Nanobody variants against PetF

Target, PetF from the Terrabacteria group: MSQTYTVEFHNQGNIQTVEVPEDKQILQAALDAGIKLPNSCNAGVCTTCAAKIIEGEVDQREGMGLSPELQAEGYVLLCIAYPRSNLKLIPGKEDEVYDRQYPQTS

Starting nanobody, numbered sequentially rather than by an antibody scheme: QVQLQESGGGLVQAGGSLRLSCAASGTIDHIDLMGWYRQAPGKEREFVATIFITGVTDYADSVKGRFTISRDNAKNTVYLQMNSLKPEDTAVYYCAVSVREDRDPAYWGQGTQVTVSS

All structures and binding effects here are computed predictions, and none has been measured.

1. Problem: What do p.Asp104Tyr and p.Ala106Leu in CDR3 do to the starting design? Solution: They give a predicted loss. Originally, Asp104 hydrogen-bonds to PetF's Thr48 near the like-charged Glu94, and Ala106 rests against its Val45. The variant cannot be placed reliably on the target, so crowding by the larger side chains is only a guess.

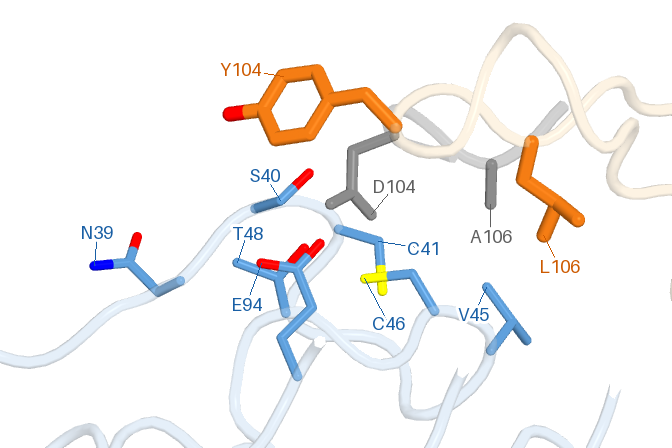
p.Asp104Tyr and p.Ala106Leu, with old side chains gray, new ones orange and target residues, including Val45, Thr48 and Glu94, blue. These views use one predicted model apiece and draw its polar contacts as dashes; the text goes by what most predictions agree on, which may be fewer bonds.

2. Problem: How do p.Asp32Asn and p.Gly35Leu in CDR1 fare with p.Ser98Gly in CDR3? Solution: A loss is predicted. Asp32 originally hydrogen-bonds to PetF's Tyr98 and lies against that ring and Tyr102, while the binder's Gly35 and Ser98 graze target Met64 and Val45, respectively. No dependable binding geometry emerges to reveal the cause.

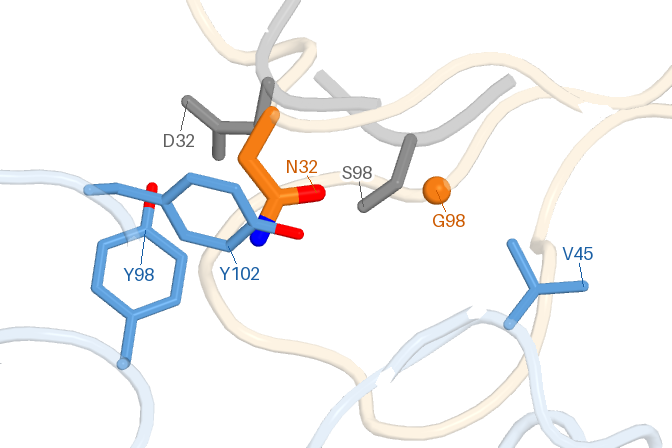
p.Asp32Asn and p.Ser98Gly, overlaid on the earlier pose, near target Val45, Tyr98 and Tyr102.

3. Problem: What about p.Asp32Glu alone? Solution: The result is a predicted loss. Glutamate keeps the charge beside PetF's Tyr98 and adds a methylene, but the variant's placement is uncertain, and contacts cannot explain the outcome.

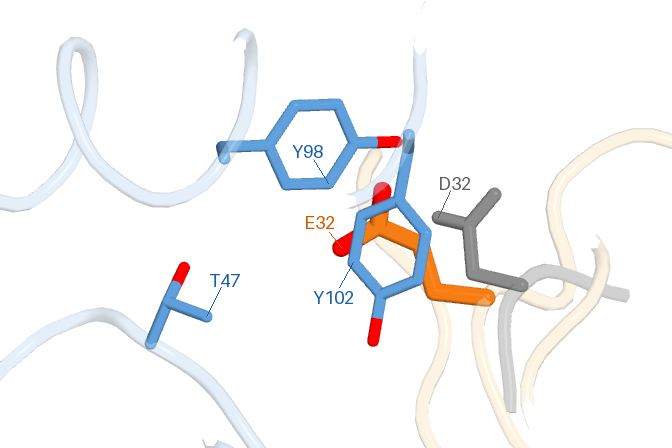
p.Asp32Glu, overlaid on the earlier pose, near target Tyr98 and Tyr102.

4. Problem: What follows from p.Thr54Gln in CDR2? Solution: It brings a predicted loss. Threonine sits against PetF's Pro103. The longer, more flexible glutamine may fit there less well, though the modelled complex is too uncertain to tell.

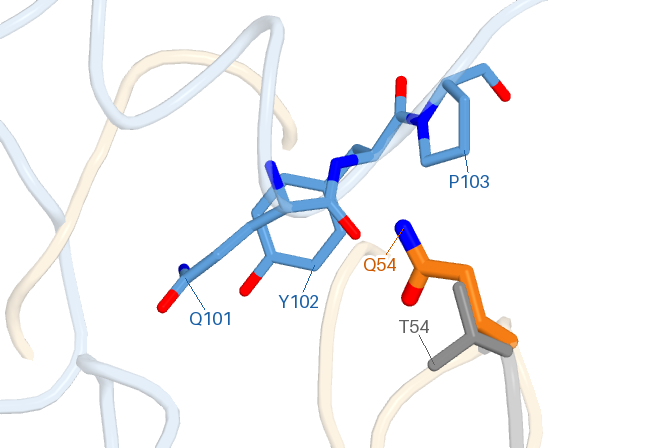
p.Thr54Gln, overlaid on the earlier pose, near target Tyr102 and Pro103.

5. Problem: What does p.Pro105Thr do in CDR3? Solution: It produces a large predicted gain. Proline only brushes PetF's Ser40, and threonine makes no lasting target contact, but the backbone of neighboring Asp104 gains a hydrogen bond to Ser40. Removing proline's ring plausibly frees the loop to make that bond. This becomes the best design so far.

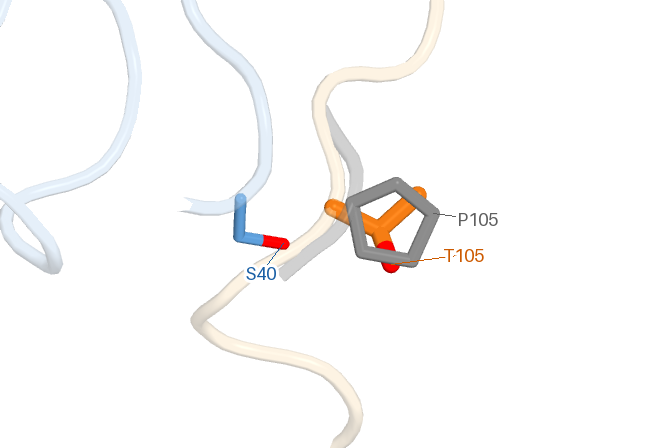
p.Pro105Thr near target Ser40.

6. Problem: How does p.Asp58Tyr in CDR2 compare with the best design so far? Solution: It shows a predicted loss. Both side chains lie against PetF's Pro68, so the ring finds no new partner, while the binder's Leu33 loses touch with target Val45. The bulk may shift the binder slightly. Asp58 stays.

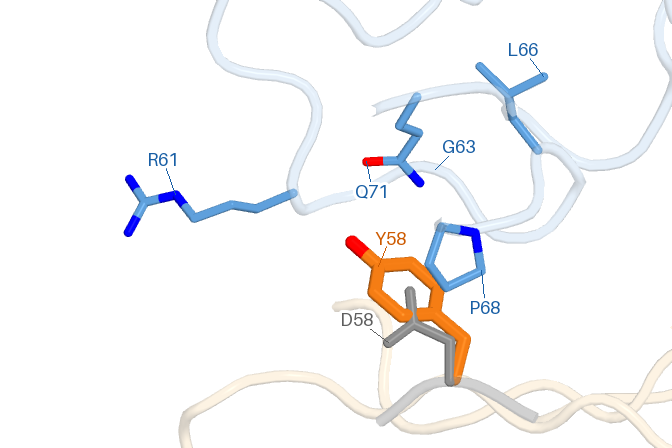
p.Asp58Tyr near target Leu66, Pro68 and Gln71.

7. Problem: What happens with p.Gly35Val, p.Asp58Thr and p.Asp104Glu, one in each CDR? Solution: The predicted loss is large. Val35 presses on PetF's Met64, Thr58 still meets its Pro68, and Glu104 reaches its Thr48 and the like-charged Glu94. Despite new contacts elsewhere, the binder's Leu33 and Ala96 leave Met64, and its Tyr37 loses a hydrogen bond to the target's Glu62 backbone. Crowding and charge repulsion may both contribute.

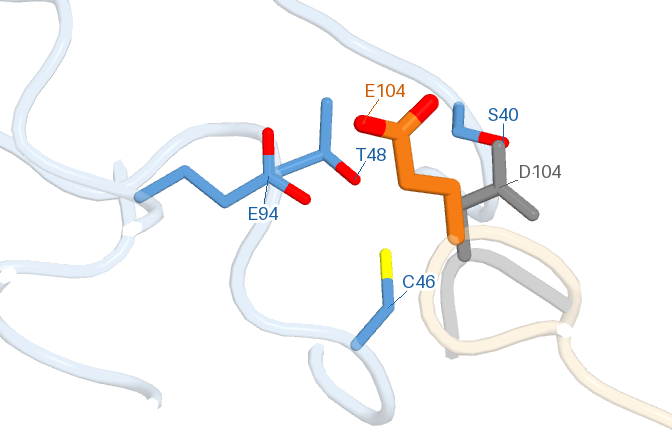
p.Asp104Glu near target Ser40, Thr48 and Glu94.

8. Problem: How does CDR3 respond to p.Arg103Lys and p.Asp104His? Solution: Predicted binding is essentially unchanged. Lys103 stays against PetF's Tyr98 but lacks arginine's salt bridge to Asp95, and the binder's Thr54 leaves target Pro103. His104 keeps the backbone bond to target Ser40 and adds a hydrogen bond to Glu94. These effects may cancel, and neither replacement is kept.

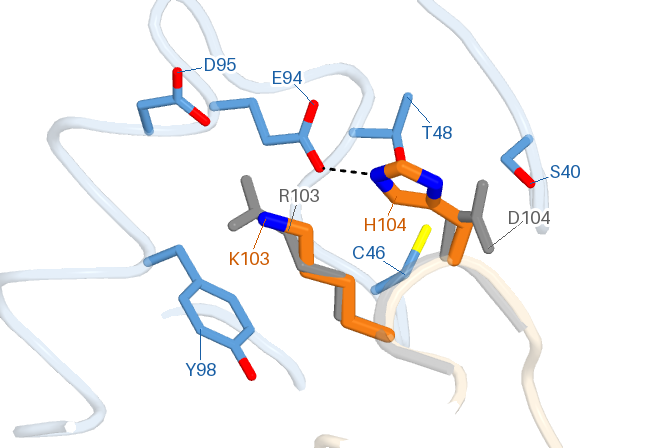
p.Arg103Lys and p.Asp104His near target Glu94, Asp95 and Tyr98.

9. Problem: What comes of p.Asp29Ser and p.Asp32Glu in CDR1 with p.Ser98Leu in CDR3? Solution: Together they give a predicted gain. Position 29 has no stable target contact either way, and Glu32 preserves aspartate's contacts with PetF's Tyr98 and Tyr102. Where serine only grazed target Val45, Leu98 nestles against Cys46 and Tyr102, and the binder's Leu33 also reaches Tyr102. Added hydrophobic packing is a plausible cause, though no replacement is isolated here. All three enter the best design so far.

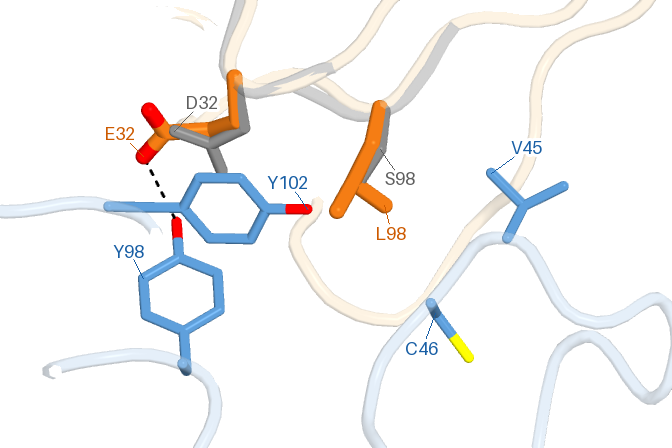
p.Asp32Glu and p.Ser98Leu near target Val45, Cys46, Tyr98 and Tyr102.

10. Problem: What is the effect of p.Glu32Pro in CDR1 with p.Ile53Thr and p.Asp58Pro in CDR2? Solution: A large loss is predicted. Pro32 keeps PetF's Tyr102 but gives up Tyr98, Thr53 remains peripheral, and Pro58 still meets target Pro68. The binder's Phe47 loses its backbone hydrogen bond to target Glu62, and its Phe52 leaves Gln101. The prolines may distort the backbone, disturbing contacts beyond their own.

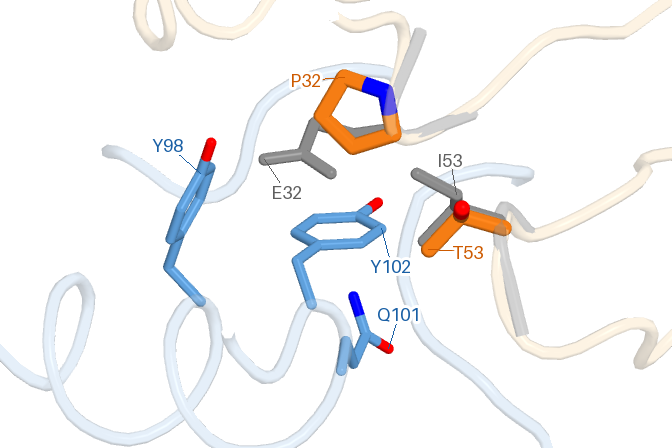
p.Glu32Pro and p.Ile53Thr near target Tyr98, Gln101 and Tyr102.

11. Problem: How do p.Thr54Met and p.Asp58Tyr fare together in CDR2? Solution: They yield a predicted loss. The binder's positions 54 and 58 still meet PetF's Pro103 and Pro68, respectively, so the contacts offer no explanation. The result agrees with the earlier predicted loss for Tyr58 alone.

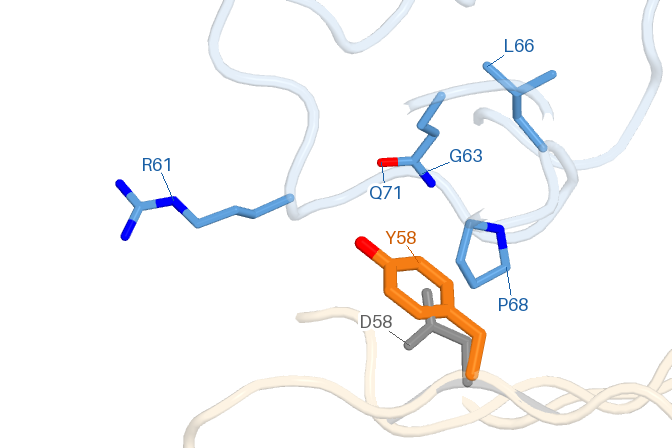
p.Asp58Tyr near target Leu66, Pro68 and Gln71.

12. Problem: What does p.Asp104Ile do in CDR3? Solution: There is no appreciable predicted change. Isoleucine keeps the backbone bond to PetF's Ser40 and removes a negative charge near its Glu94, but forfeits packing against Ser40 and the hydrogen bond to Thr48. Relief from repulsion may offset the missing contacts. Aspartate stays.

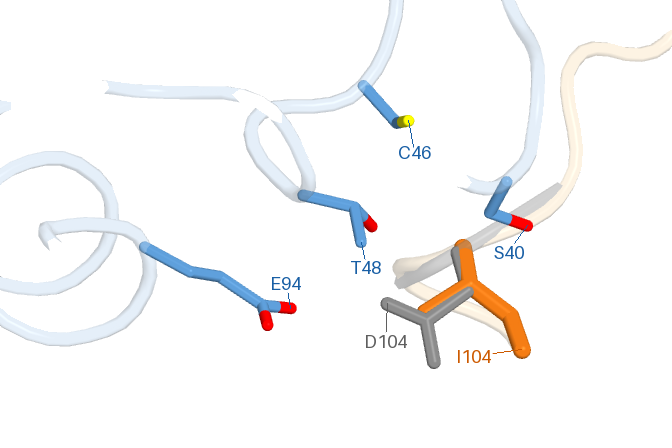
p.Asp104Ile near target Ser40, Thr48 and Glu94.

13. Problem: What results from p.Ala96Ile and p.Asp104Arg in CDR3? Solution: The pair brings a predicted gain. Ile96 keeps alanine's contact with PetF's Met64 and extends to Val45. Arg104 holds on to target Ser40, gives up the Thr48 bond and turns repulsion from Glu94 into a salt bridge. The binder's Leu33 and Trp108 lose target Tyr102 and Val45, respectively. Either replacement could be responsible, and both join the best design so far.

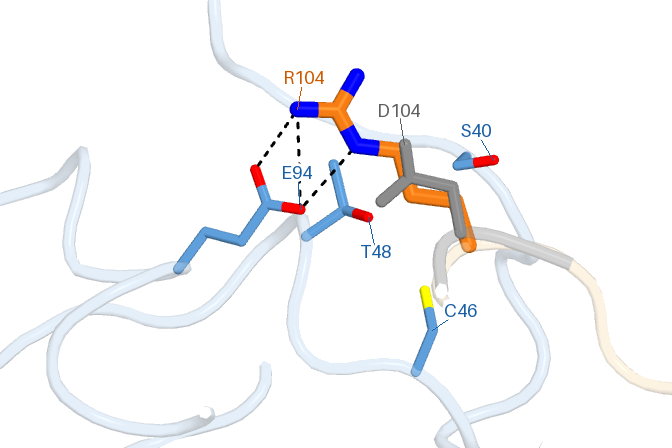
p.Asp104Arg near target Ser40, Thr48 and Glu94.

14. Problem: What do p.Gly35Asn in CDR1 and p.Thr50Arg in CDR2 do? Solution: They cause a large predicted loss. Arg50 keeps threonine's hydrogen bond to PetF's Met64 backbone and adds one to Leu66, while Asn35 only skims target Val45 and Met64. However, the binder's Leu33 leaves Met64, its Tyr37 loses the bond to target Ala43, and its Phe47 no longer rests on Glu62. The larger residues may pry this area apart.

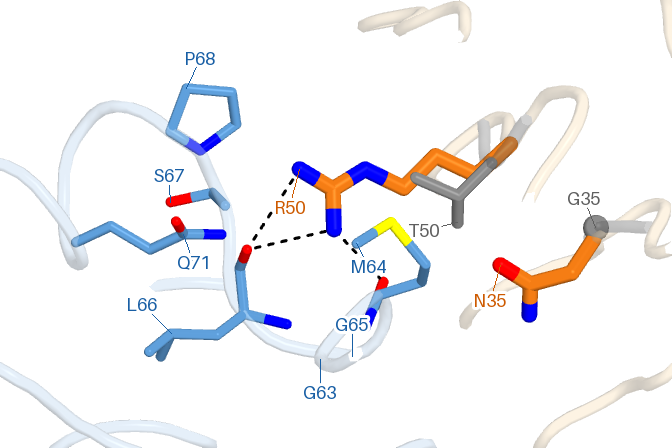
p.Thr50Arg and p.Gly35Asn near target Met64, Gly65 and Leu66.

15. Problem: How do p.Phe52Val and p.Thr57Ile in CDR2 combine with p.Arg104Lys in CDR3? Solution: The outcome is a large predicted loss. Phe52 spans PetF's Gly65, Leu66, Ser67, Gln101 and Tyr102, whereas valine reaches only Tyr102. The binder's Thr50 also loses its bond to target Met64, and its Ile96 parts from that residue. Ile57 drops a marginal contact with target Pro68, and Lys104 keeps the Glu94 salt bridge. The missing ring is the likeliest cause, though it is not tested alone.

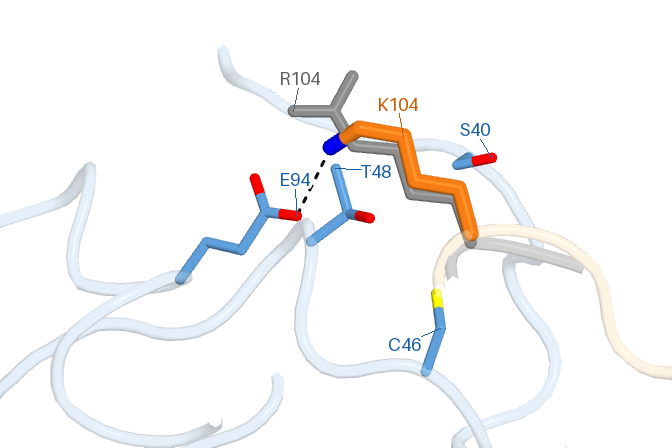
p.Arg104Lys near target Ser40 and Glu94.

16. Problem: What about p.Gly35Ile in CDR1 with p.Arg100Gly in CDR3? Solution: The models predict a large loss. Ile35 contacts PetF's Val45 and Met64, while the binder's Leu33 trades Met64 for Val45 and Tyr102. Gly100 sheds faint contacts with target Pro103 and Thr105 and may loosen the loop. As with valine and asparagine at 35, Leu33 leaves Met64, suggesting competition for space.

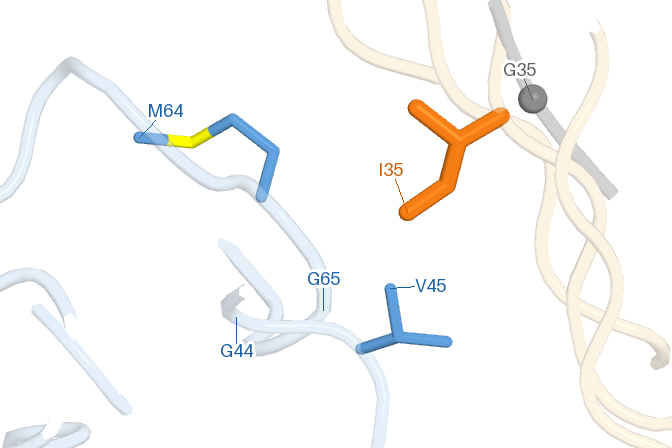
p.Gly35Ile near target Val45 and Met64.

17. Problem: How do p.Arg100Phe and p.Ala106Asn in CDR3 fare? Solution: A predicted loss follows. Phe100, like arginine, only brushes the target. Asn106 remains against PetF's Val45, but the binder's Leu98 loses its contact there. A polar amide may suit this hydrophobic spot less well than alanine's methyl group.

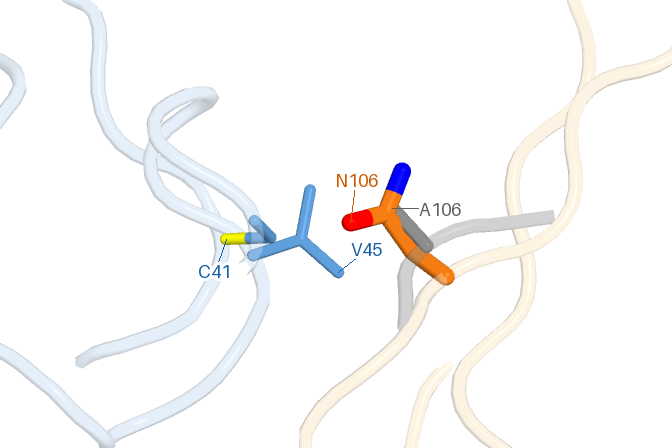
p.Ala106Asn near target Cys41 and Val45.

18. Problem: What is the effect of p.Phe52Tyr and p.Asp58Thr in CDR2 with p.Arg103Lys in CDR3? Solution: They amount to a large predicted loss. Tyr52 hydrogen-bonds to the backbone of PetF's Met64 and Ser67 but stops packing against Gly65, Leu66 and Gln101, and the binder's Thr50 loses its own Met64 bond. Thr58 still meets target Pro68, while Lys103 keeps the Asp95 salt bridge and drops the one to Glu94. The new hydrogen bonds apparently fail to compensate.

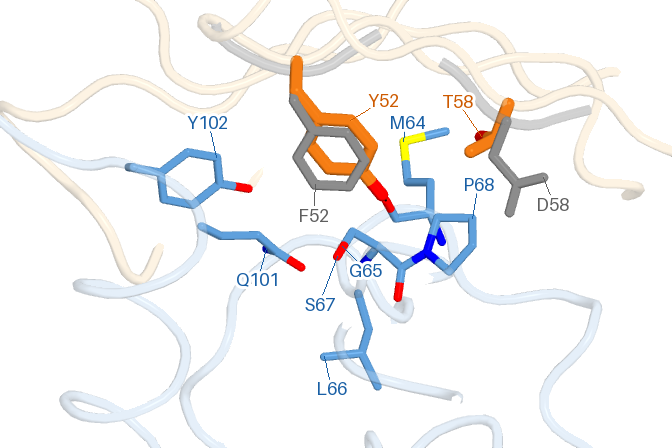
p.Phe52Tyr and p.Asp58Thr near target Met64, Ser67, Pro68 and Tyr102.

19. Problem: What does p.Glu32Met do in CDR1? Solution: Predicted binding stays about level. Methionine gives up PetF's Tyr98, including the hydrogen bond, but keeps Tyr102 and reaches Thr105. Packing can apparently stand in for that bond. Glutamate is retained.

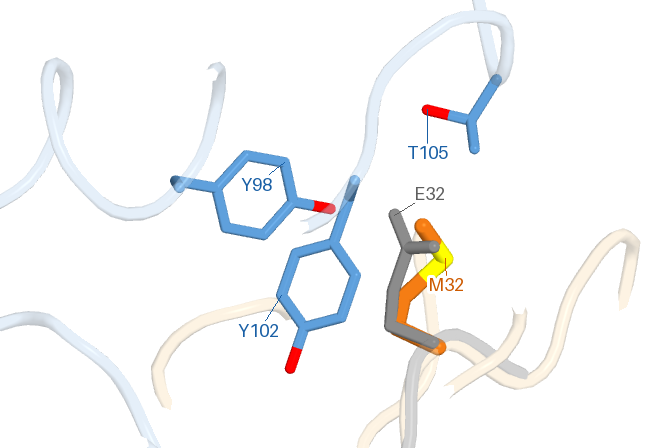
p.Glu32Met near target Tyr98, Tyr102 and Thr105.

The best design overall is variant 13, carrying p.Asp29Ser, p.Asp32Glu, p.Ala96Ile, p.Ser98Leu, p.Asp104Arg and p.Pro105Thr. It has a confidently modelled interface and a large predicted gain over the start.

Final sequence: QVQLQESGGGLVQAGGSLRLSCAASGTISHIELMGWYRQAPGKEREFVATIFITGVTDYADSVKGRFTISRDNAKNTVYLQMNSLKPEDTAVYYCIVLVREDRRTAYWGQGTQVTVSS

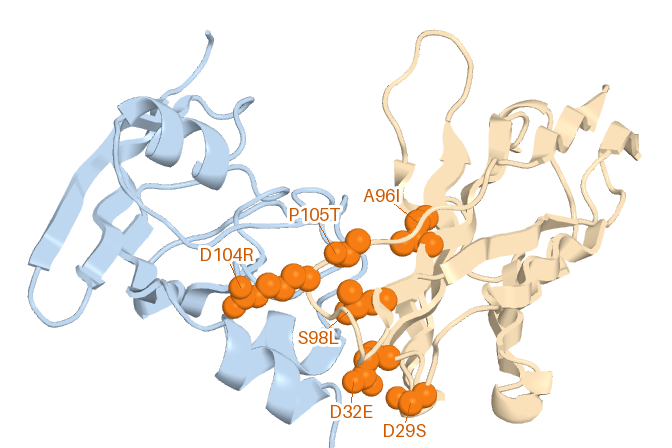
The final complex, with PetF pale blue, the nanobody pale orange and side chains that differ from the start as orange spheres.

Against PetF, the predictions favor hydrophobic cover for the target's Val45, Cys46, Met64 and Tyr102, supplied by the binder's Leu33, Ile96, Leu98 and Ala106, with Phe52 spanning target Gly65 to Ser67, Gln101 and Tyr102. The binder's Tyr37 and Thr50 hydrogen-bond to the target backbone around Met64, and its Phe47 packs alongside. Positive side chains at binder positions 103 and 104 complement the target's acidic Glu94 and Asp95. Threonine in place of proline at binder position 105 is the only gain traced to a single replacement, probably by letting the backbone at 104 bond to target Ser40. Binder position 32 accepts glutamate or methionine against target Tyr102 in the later designs.

The predictions disfavor glutamine at binder position 54 and tyrosine at 58. Less certainly, since these changes come only in combinations, they argue against enlarging the binder's Gly35, Thr50 or Ala106, replacing its Phe52, or putting proline at 32 or 58. New contacts tend not to pay when they disrupt the existing fit around the target's Met64.